# Varying a nanobody against a DUF1905 domain protein

An exposed protein surface that mixes aromatic rings with charged side chains poses a double problem. A binder has to cover the rings closely while leaving each nearby charge a partner or access to water. The target here, a DUF1905 domain-containing protein from Campylobacterota (possibly a single domain of it), offered such a surface to a nanobody.

Target sequence: MCNTIQKSYKFKSVLIQPNGWVFAPLPSSLKIEAVHPFGRTPIVATIDNNSWNTSIWTQKDGQSMIAIPKKIRGSLCKGDTVKIKFIFDHDRFV

Starting nanobody: QVQLQESGGGLVAAGGSLRLSCAASGNISIFMVMGWYRQAPGKERELVASIFSNGRTDYADSVKGRFTISRDNAKNTVYLAMASLKPEDTAVYYCAALRLLDDDDYYSKDGYIVYWGQGTQVTVSS

In silico complex, binder last:
């Protein structure tokens, strides 16, 4: 039968903090289609073996980003570089 | 549990104005973004306007220049000022707010909670 391998995406990002929340911007080359309100697309993200459920946030201008919670980022803050892996969580698209 | 309550909908003539209010039962500073969606009969729900915690606003192209979203943190209320209304603006308008989870519950949840109001009807007559 079809052996469907779940596609994973990897990128480096410099953390930003535009509104009190810490975010990792996605590369502009990744085009993300919003499927939930407020431009959200469900994913499972991973930094350094720490995985968590979240969403990609896609703004009207097409800029996408991932919020990085305190428990995941630890001492990382605005200006630090992180490597992020994610997969789309299609079960949460509905 | 935060509740959102819309008000200000109704019947208005084309070219008229309305102001929608969305009062939250709690402190709106917990929301990364609040906004307004609308749904006309037979159509998908669409984003009308949103306002982020840092004050940035986004608008659907169809309402740019006519609608203004704003908030009053002291009153825990978000507003949608609608001017130059057209029959195409006829819809049920829903207030929505999104809270990011950044605390101890993080690993067991979807990473966010979306709150919705019950909706308020806006009808624009010619």

Residues are numbered sequentially along each chain, not by an antibody scheme. All structures and outcomes were computed, and none was measured in a laboratory. Each variant made two swaps in the running best, initially the starting nanobody, and was compared with it.

## Aspartate 102 to serine and tyrosine 112 to arginine

These CDR3 swaps were predicted to weaken binding. Asp102 had only grazed the target, whereas Tyr112 had hydrogen-bonded to target His36 and Arg40 and lain against Arg40 and Ser55. The variant could not be placed reliably, but a positive charge beside Arg40 was a plausible liability.

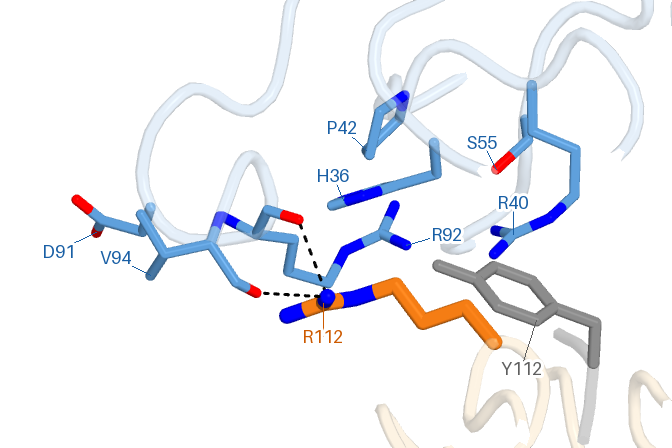
Tyrosine 112 to arginine near target His36, Arg40 and Ser55, with the old side chain gray, the new one orange and target residues blue. Each close-up shows one of several predicted models, with close polar atoms joined by dashes; the text follows the consensus of the predictions, so the two can differ.

## Aspartate 110 to histidine and glycine 111 to alanine

Computed binding went down with this CDR3 pair, and no dependable pose emerged. Asp110 had rested against target Arg92, and Gly111 had brushed target Asn53. Removing a negative charge beside an arginine may have contributed.

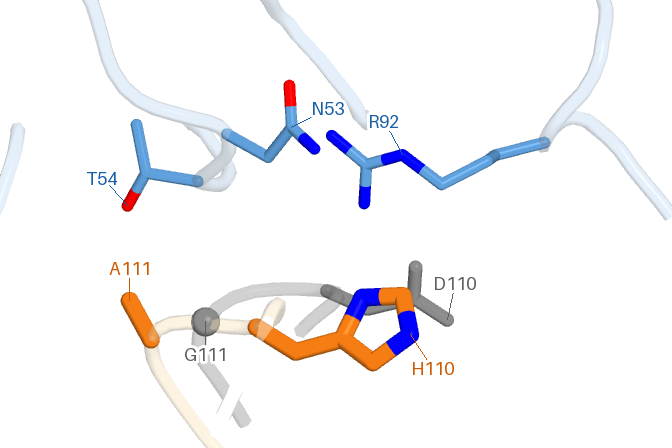
Aspartate 110 to histidine and glycine 111 to alanine, near target Asn53, Thr54 and Arg92.

## Leucine 98 to histidine and valine 114 to serine

Together, these CDR3 swaps were predicted to be harmful. Leu98 had nestled against target Phe38, Arg40 and Trp57, while Val114 skimmed Arg40. The new arrangement was uncertain, though both replacements were more polar and probably less suited to covering aromatic rings.

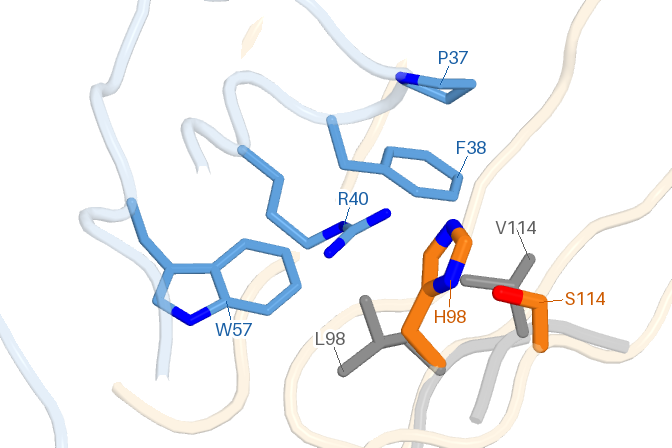
Leucine 98 to histidine and valine 114 to serine, near target Phe38, Arg40 and Trp57.

## Arginine 56 to lysine and tyrosine 112 to lysine

This variant was computed to be unfavorable and had no trustworthy pose. In CDR2, lysine kept the charge of Arg56, which had touched target Gln59. At 112, a cation again replaced the ring beside target Arg40, arguably the more disruptive change.

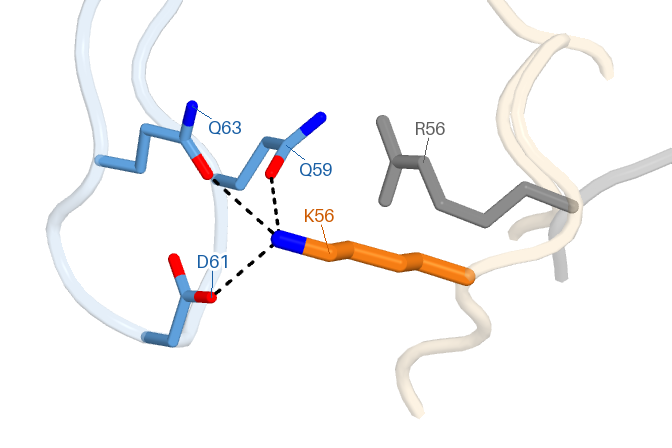
Arginine 56 to lysine, near target Gln59, Asp61 and Gln63.

## Leucine 98 to glutamine and aspartate 102 to glutamine

The two glutamines were predicted to weaken binding, leaving the complex poorly defined. Asp102 had made only glancing contact with target Trp21, Pro69 and Lys70. The likelier cost was a polar amide where Leu98 had covered target Phe38 and Trp57.

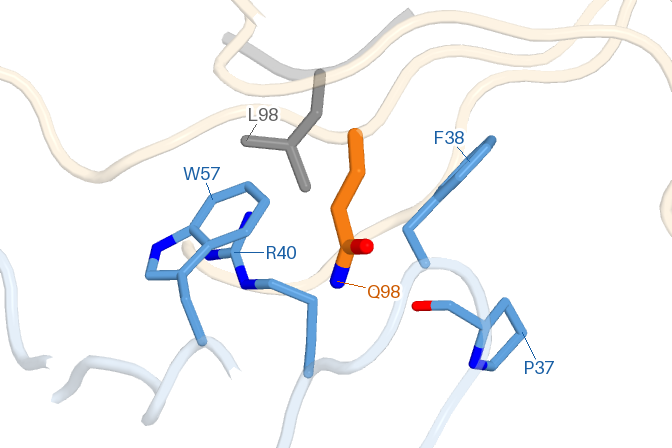
Leucine 98 to glutamine, near target Phe38, Arg40 and Trp57.

## Aspartate 58 to proline and aspartate 110 to glutamate

Computed binding fell, and no convincing pose remained. Asp58 in CDR2 had lain against target Lys60; proline removed its charge and restricted the backbone. Glutamate kept the charge near target Arg92 but lengthened its reach. Either could have been responsible.

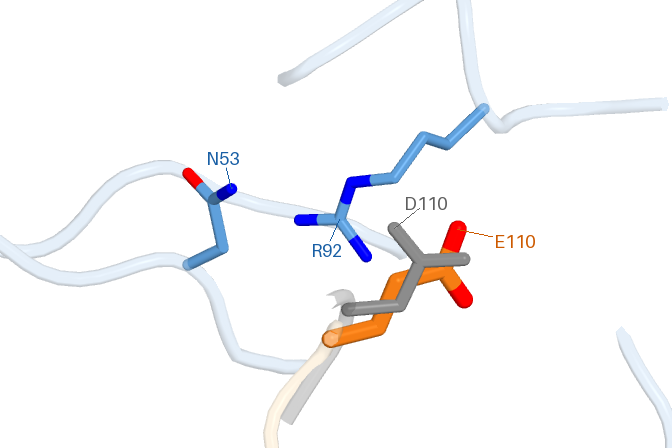
Aspartate 110 to glutamate, near target Asn53 and Arg92.

## Aspartate 58 to arginine and leucine 98 to valine

The model judged this pair harmful and could not place the variant securely. Arginine put a like charge where Asp58 had met target Lys60. Valine stayed hydrophobic but may have been too short to reach both target Phe38 and Trp57.

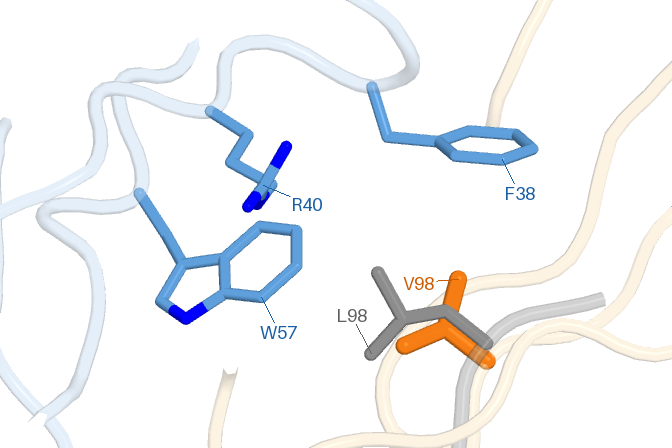
Leucine 98 to valine, near target Phe38, Arg40 and Trp57.

## Leucine 98 to isoleucine and tyrosine 106 to glycine

These CDR3 swaps were computed to be unfavorable, with no reliable structure. Isoleucine moved the branch point of the side chain facing target Phe38 and Trp57. Glycine removed a ring from target Trp52 and Pro69 and may have loosened the loop.

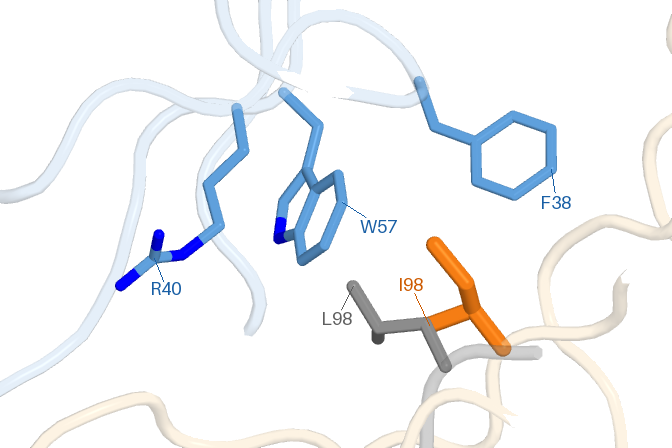
Leucine 98 to isoleucine, near target Phe38, Arg40 and Trp57.

## Valine 33 to tyrosine and leucine 100 to glutamate

Predicted binding weakened, and the pose became doubtful. Val33 in CDR1 had touched target Phe38 and Trp57, and Leu100 in CDR3 had touched target Trp21 and Trp57. Tyrosine may have crowded these rings, while glutamate offered a charge to a largely nonpolar surface.

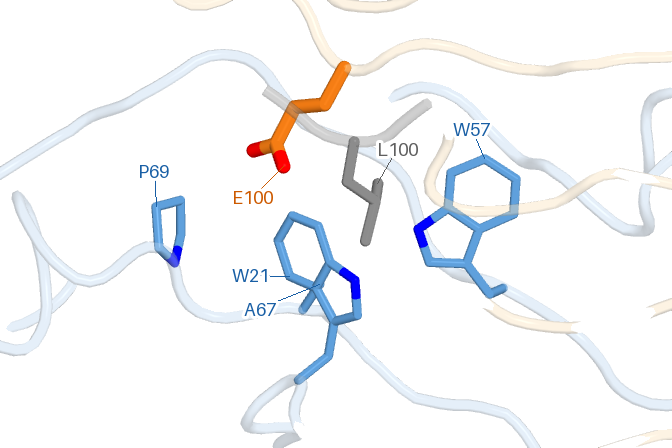
Leucine 100 to glutamate, near target Trp21, Trp57, Ala67 and Pro69.

## Tyrosine 107 to aspartate and tyrosine 112 to phenylalanine

This CDR3 pair was predicted to be harmless but brought no gain, so it was not kept. Tyr107 had leaned on target Ile72, whereas aspartate just brushed Lys71. Phe112 lost the tyrosine's hydrogen bonds yet stayed against target Arg40, suggesting that the ring mattered more than its hydroxyl.

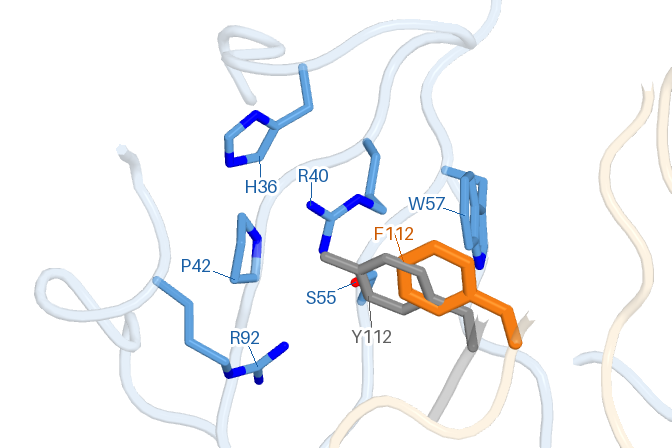
Tyrosine 112 to phenylalanine, near target His36, Arg40, Ser55 and Trp57.

## Methionine 32 to tyrosine and aspartate 102 to histidine

Computed binding went down, without a credible pose. Flexible Met32 in CDR1 had fitted against target Phe23 and Trp57, where a rigid ring might have struggled. Histidine also removed the charge of Asp102 near target Lys70.

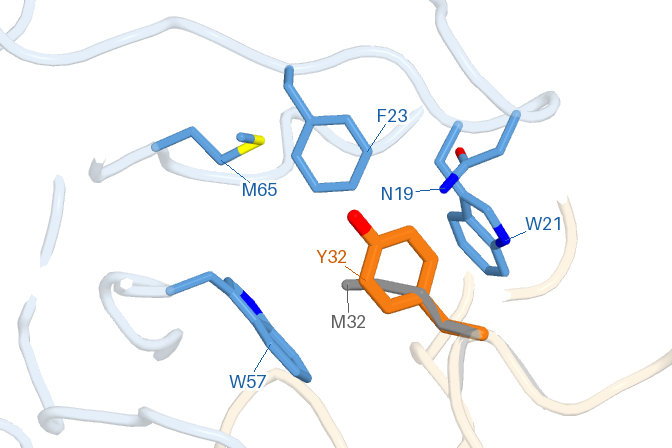
Methionine 32 to tyrosine, with the variant laid onto the earlier pose, near target Trp21, Phe23 and Trp57.

## Tyrosine 107 to leucine and glycine 111 to proline

These CDR3 swaps were predicted to strengthen binding greatly, and the variant became the running best. Leu107 gave up the contact with target Ile72 and found no steady replacement. Pro111 settled against target Trp21 and Thr54, where glycine had only skimmed Asn53.

Elsewhere, framework Tyr37 and Leu47 gained contacts with target His36 and Phe38, respectively, while Met32, Val33 and Arg56 of the binder lost some. Proline may have stiffened the loop in a useful shape, although neither swap was tested alone.

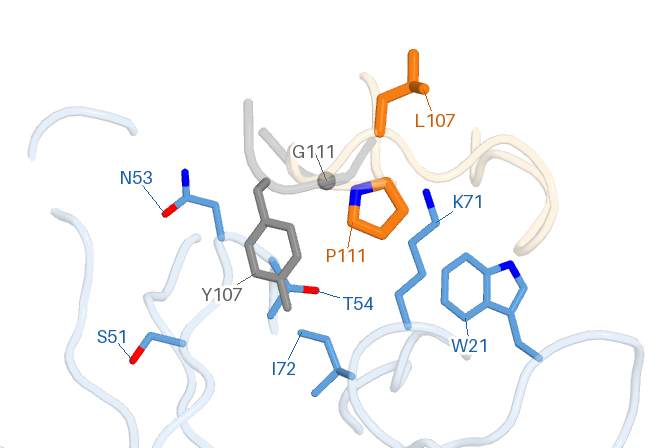
Glycine 111 to proline and tyrosine 107 to leucine, near target Trp21, Asn53, Thr54 and Ile72.

## Leucine 107 to tyrosine and aspartate 110 to glycine

Computed binding dropped sharply, and the pose could no longer be trusted. Leu107 had lacked steady contacts, but Asp110 had by now formed salt bridges with target Arg40 and Arg92 and hydrogen bonds with Asn53 and Ser55. Glycine had no carboxylate to sustain that network, a likely cause.

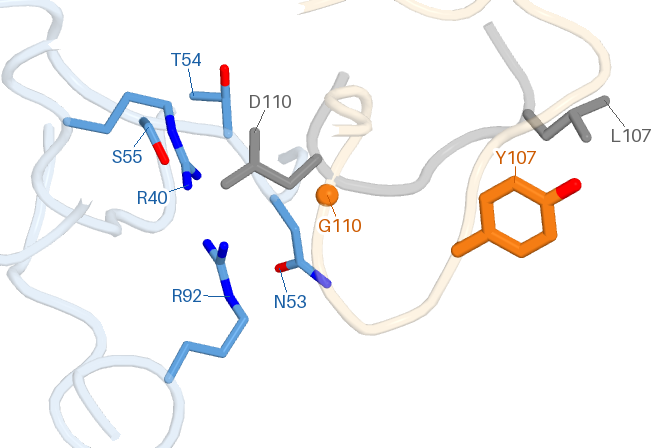
Aspartate 110 to glycine and leucine 107 to tyrosine, near target Arg40, Ser55 and Arg92.

## Methionine 34 to tyrosine and tyrosine 112 to isoleucine

The pair was predicted to be very harmful and yielded no dependable complex. Met34 in CDR1 had scarcely reached target Phe38, while Tyr112 had lain against target Arg40, Ser55 and Trp57. Branched isoleucine may have been a poor substitute for a flat ring, or the bulkier Tyr34 may have disturbed the nanobody itself.

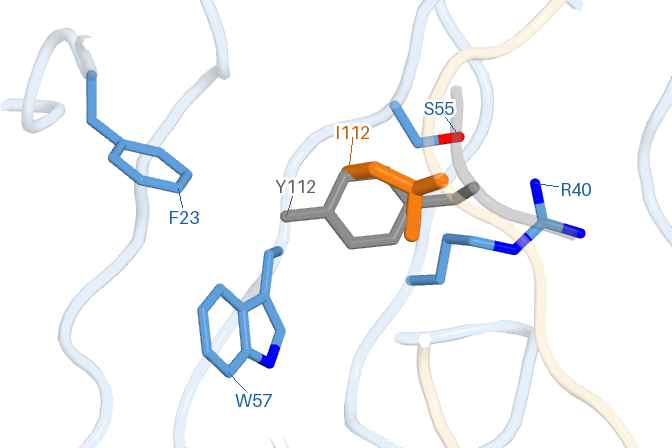
Tyrosine 112 to isoleucine, near target Arg40, Ser55 and Trp57.

## Leucine 100 to valine and aspartate 103 to isoleucine

These CDR3 swaps were computed to be strongly unfavorable. Val100 lost the leucine's hold on target Trp21 and Phe23. Asp103 had touched target Trp21, Pro69 and Lys70 and hydrogen-bonded to the Lys70 backbone; isoleucine merely grazed Gly20 and Trp21. The nanobody shifted, bringing its Arg56 near the like charge of target Lys60. Both reach and polar pairing apparently suffered.

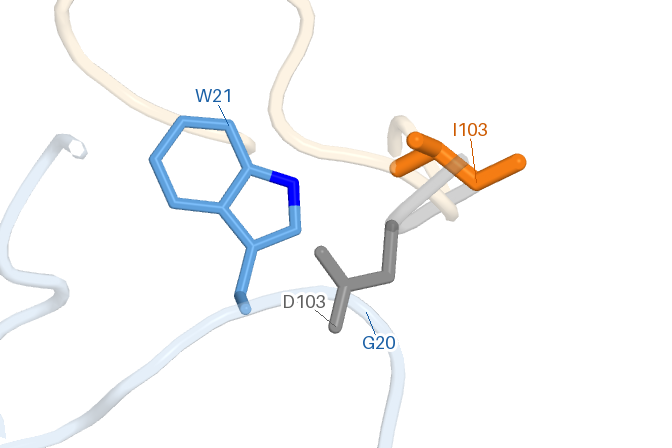
Aspartate 103 to isoleucine, with the old binder laid onto the new pose, near target Gly20 and Trp21.

## Serine 53 to asparagine and aspartate 104 to isoleucine

Computed binding went up, making this variant the running best. Position 53 in CDR2 had no steady contact before or after, and Ile104 in CDR3 forfeited a salt bridge to target Lys70. These local changes did not explain the gain. Elsewhere, binder Met32 regained target Phe23, Asp102 met target Trp21, and Tyr106 paired backbones with target Asn53, while the recently gained framework contacts disappeared.

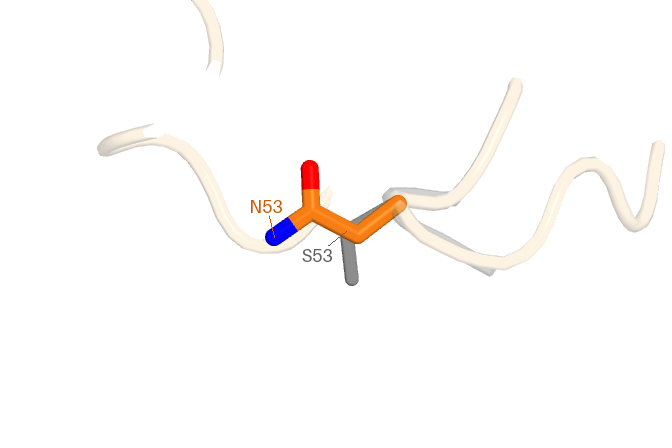
Serine 53 to asparagine, with the old binder laid onto the new pose and no target residue close enough to draw.

## Leucine 107 to tyrosine and aspartate 110 to histidine

This variant was predicted to weaken binding severely. Tyr107 lost the leucine's backbone hydrogen bond to target Asn53. His110 only brushed that residue, abandoning the aspartate's bonds to target Ser55 and Arg92, and binder Tyr106 let go of target Trp52 and Asn53. The carboxylate again looked important, though Tyr107 could have shared the blame.

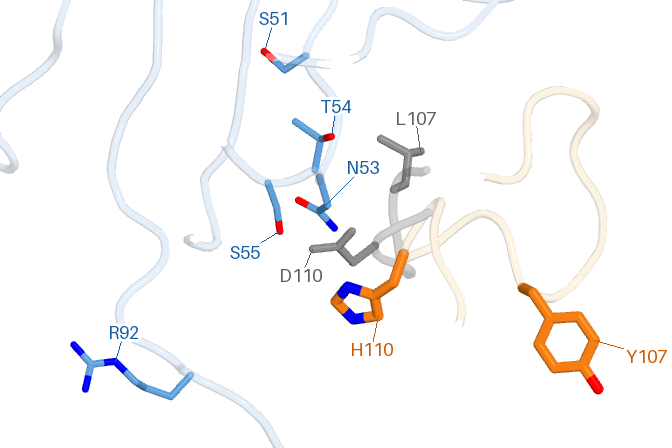
Aspartate 110 to histidine and leucine 107 to tyrosine, near target Asn53, Ser55 and Arg92.

## Tyrosine 106 to aspartate and tyrosine 112 to phenylalanine

These swaps were predicted to be helpful and entered the running best. Asp106 surrendered the tyrosine's contacts with target Trp52, Pro69 and Asn53. Phe112 kept target Arg40 and Ser55 and added Trp57. Meanwhile, binder Asp102 gained a backbone hydrogen bond to target Lys70 and a salt bridge to Arg73, although framework Asp61 lost its bridge to target Lys60. Since Phe112 had earlier appeared in a neutral pair, the benefit may have depended on the surrounding loop.

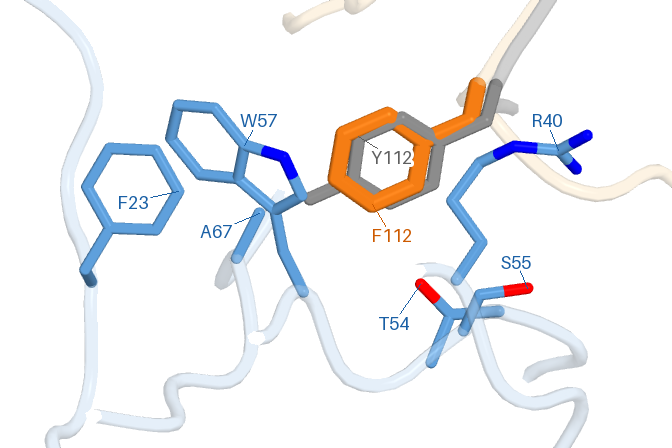
Tyrosine 112 to phenylalanine, near target Arg40, Ser55 and Trp57.

## Asparagine 53 to histidine and alanine 97 to threonine

Computed binding fell steeply. Binder Asn53 had lightly touched target Asn19 and Trp21, and histidine made no steady contact. Position 97 in CDR3 grazed target Phe38 both before and after. These small differences did not account for the loss. The larger side chains may have acted indirectly, since binder Met32 and Leu100 lost contacts with target Trp21, and Arg56 lost a hydrogen bond to target Gln59.

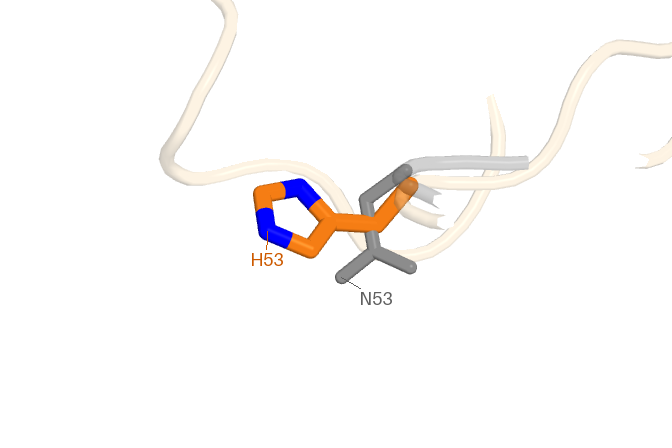
Asparagine 53 to histidine, with the old binder laid onto the new pose and no target residue close enough to draw.

## The resulting design and what the target favored

The best design overall carried Asn53, Ile104, Asp106, Leu107, Pro111 and Phe112. It had a confidently modelled interface and was predicted to bind far better than the starting nanobody.

Final nanobody: QVQLQESGGGLVAAGGSLRLSCAASGNISIFMVMGWYRQAPGKERELVASIFNNGRTDYADSVKGRFTISRDNAKNTVYLAMASLKPEDTAVYYCAALRLLDDIDDLSKDPFIVYWGQGTQVTVSS

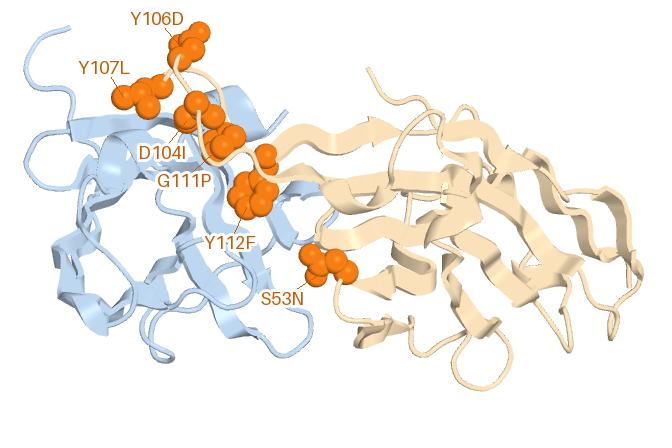
The final complex, with the target pale blue, the binder pale orange and side chains differing from the start as orange spheres.

The predictions favored hydrophobic cover for the target's aromatic residues. Binder Met32, Val33, Leu98 and Leu100 shared target Trp21, Phe23, Phe38 and Trp57, while framework Tyr37 and Trp116 rested on target Pro37. Position 112 did best with an aromatic ring against target Arg40, Ser55 and Trp57, and needed no hydroxyl.

They also favored acidic partners for the target's arginines, with binder Asp110 bonding to Ser55 and Arg92, and Asp102 to Arg73. Proline at 111 and leucine at 107 arrived with the largest gain, ending up against target Thr54 and target Trp52, Lys71 and Ile72, respectively.

Because swaps came in pairs, the cautions were inferences. The predictions argued against positive charge at binder positions 58 and 112, polar or beta-branched replacements for Leu98 and Leu100, extra bulk at 32 to 34, and any of the tested replacements for Asp110.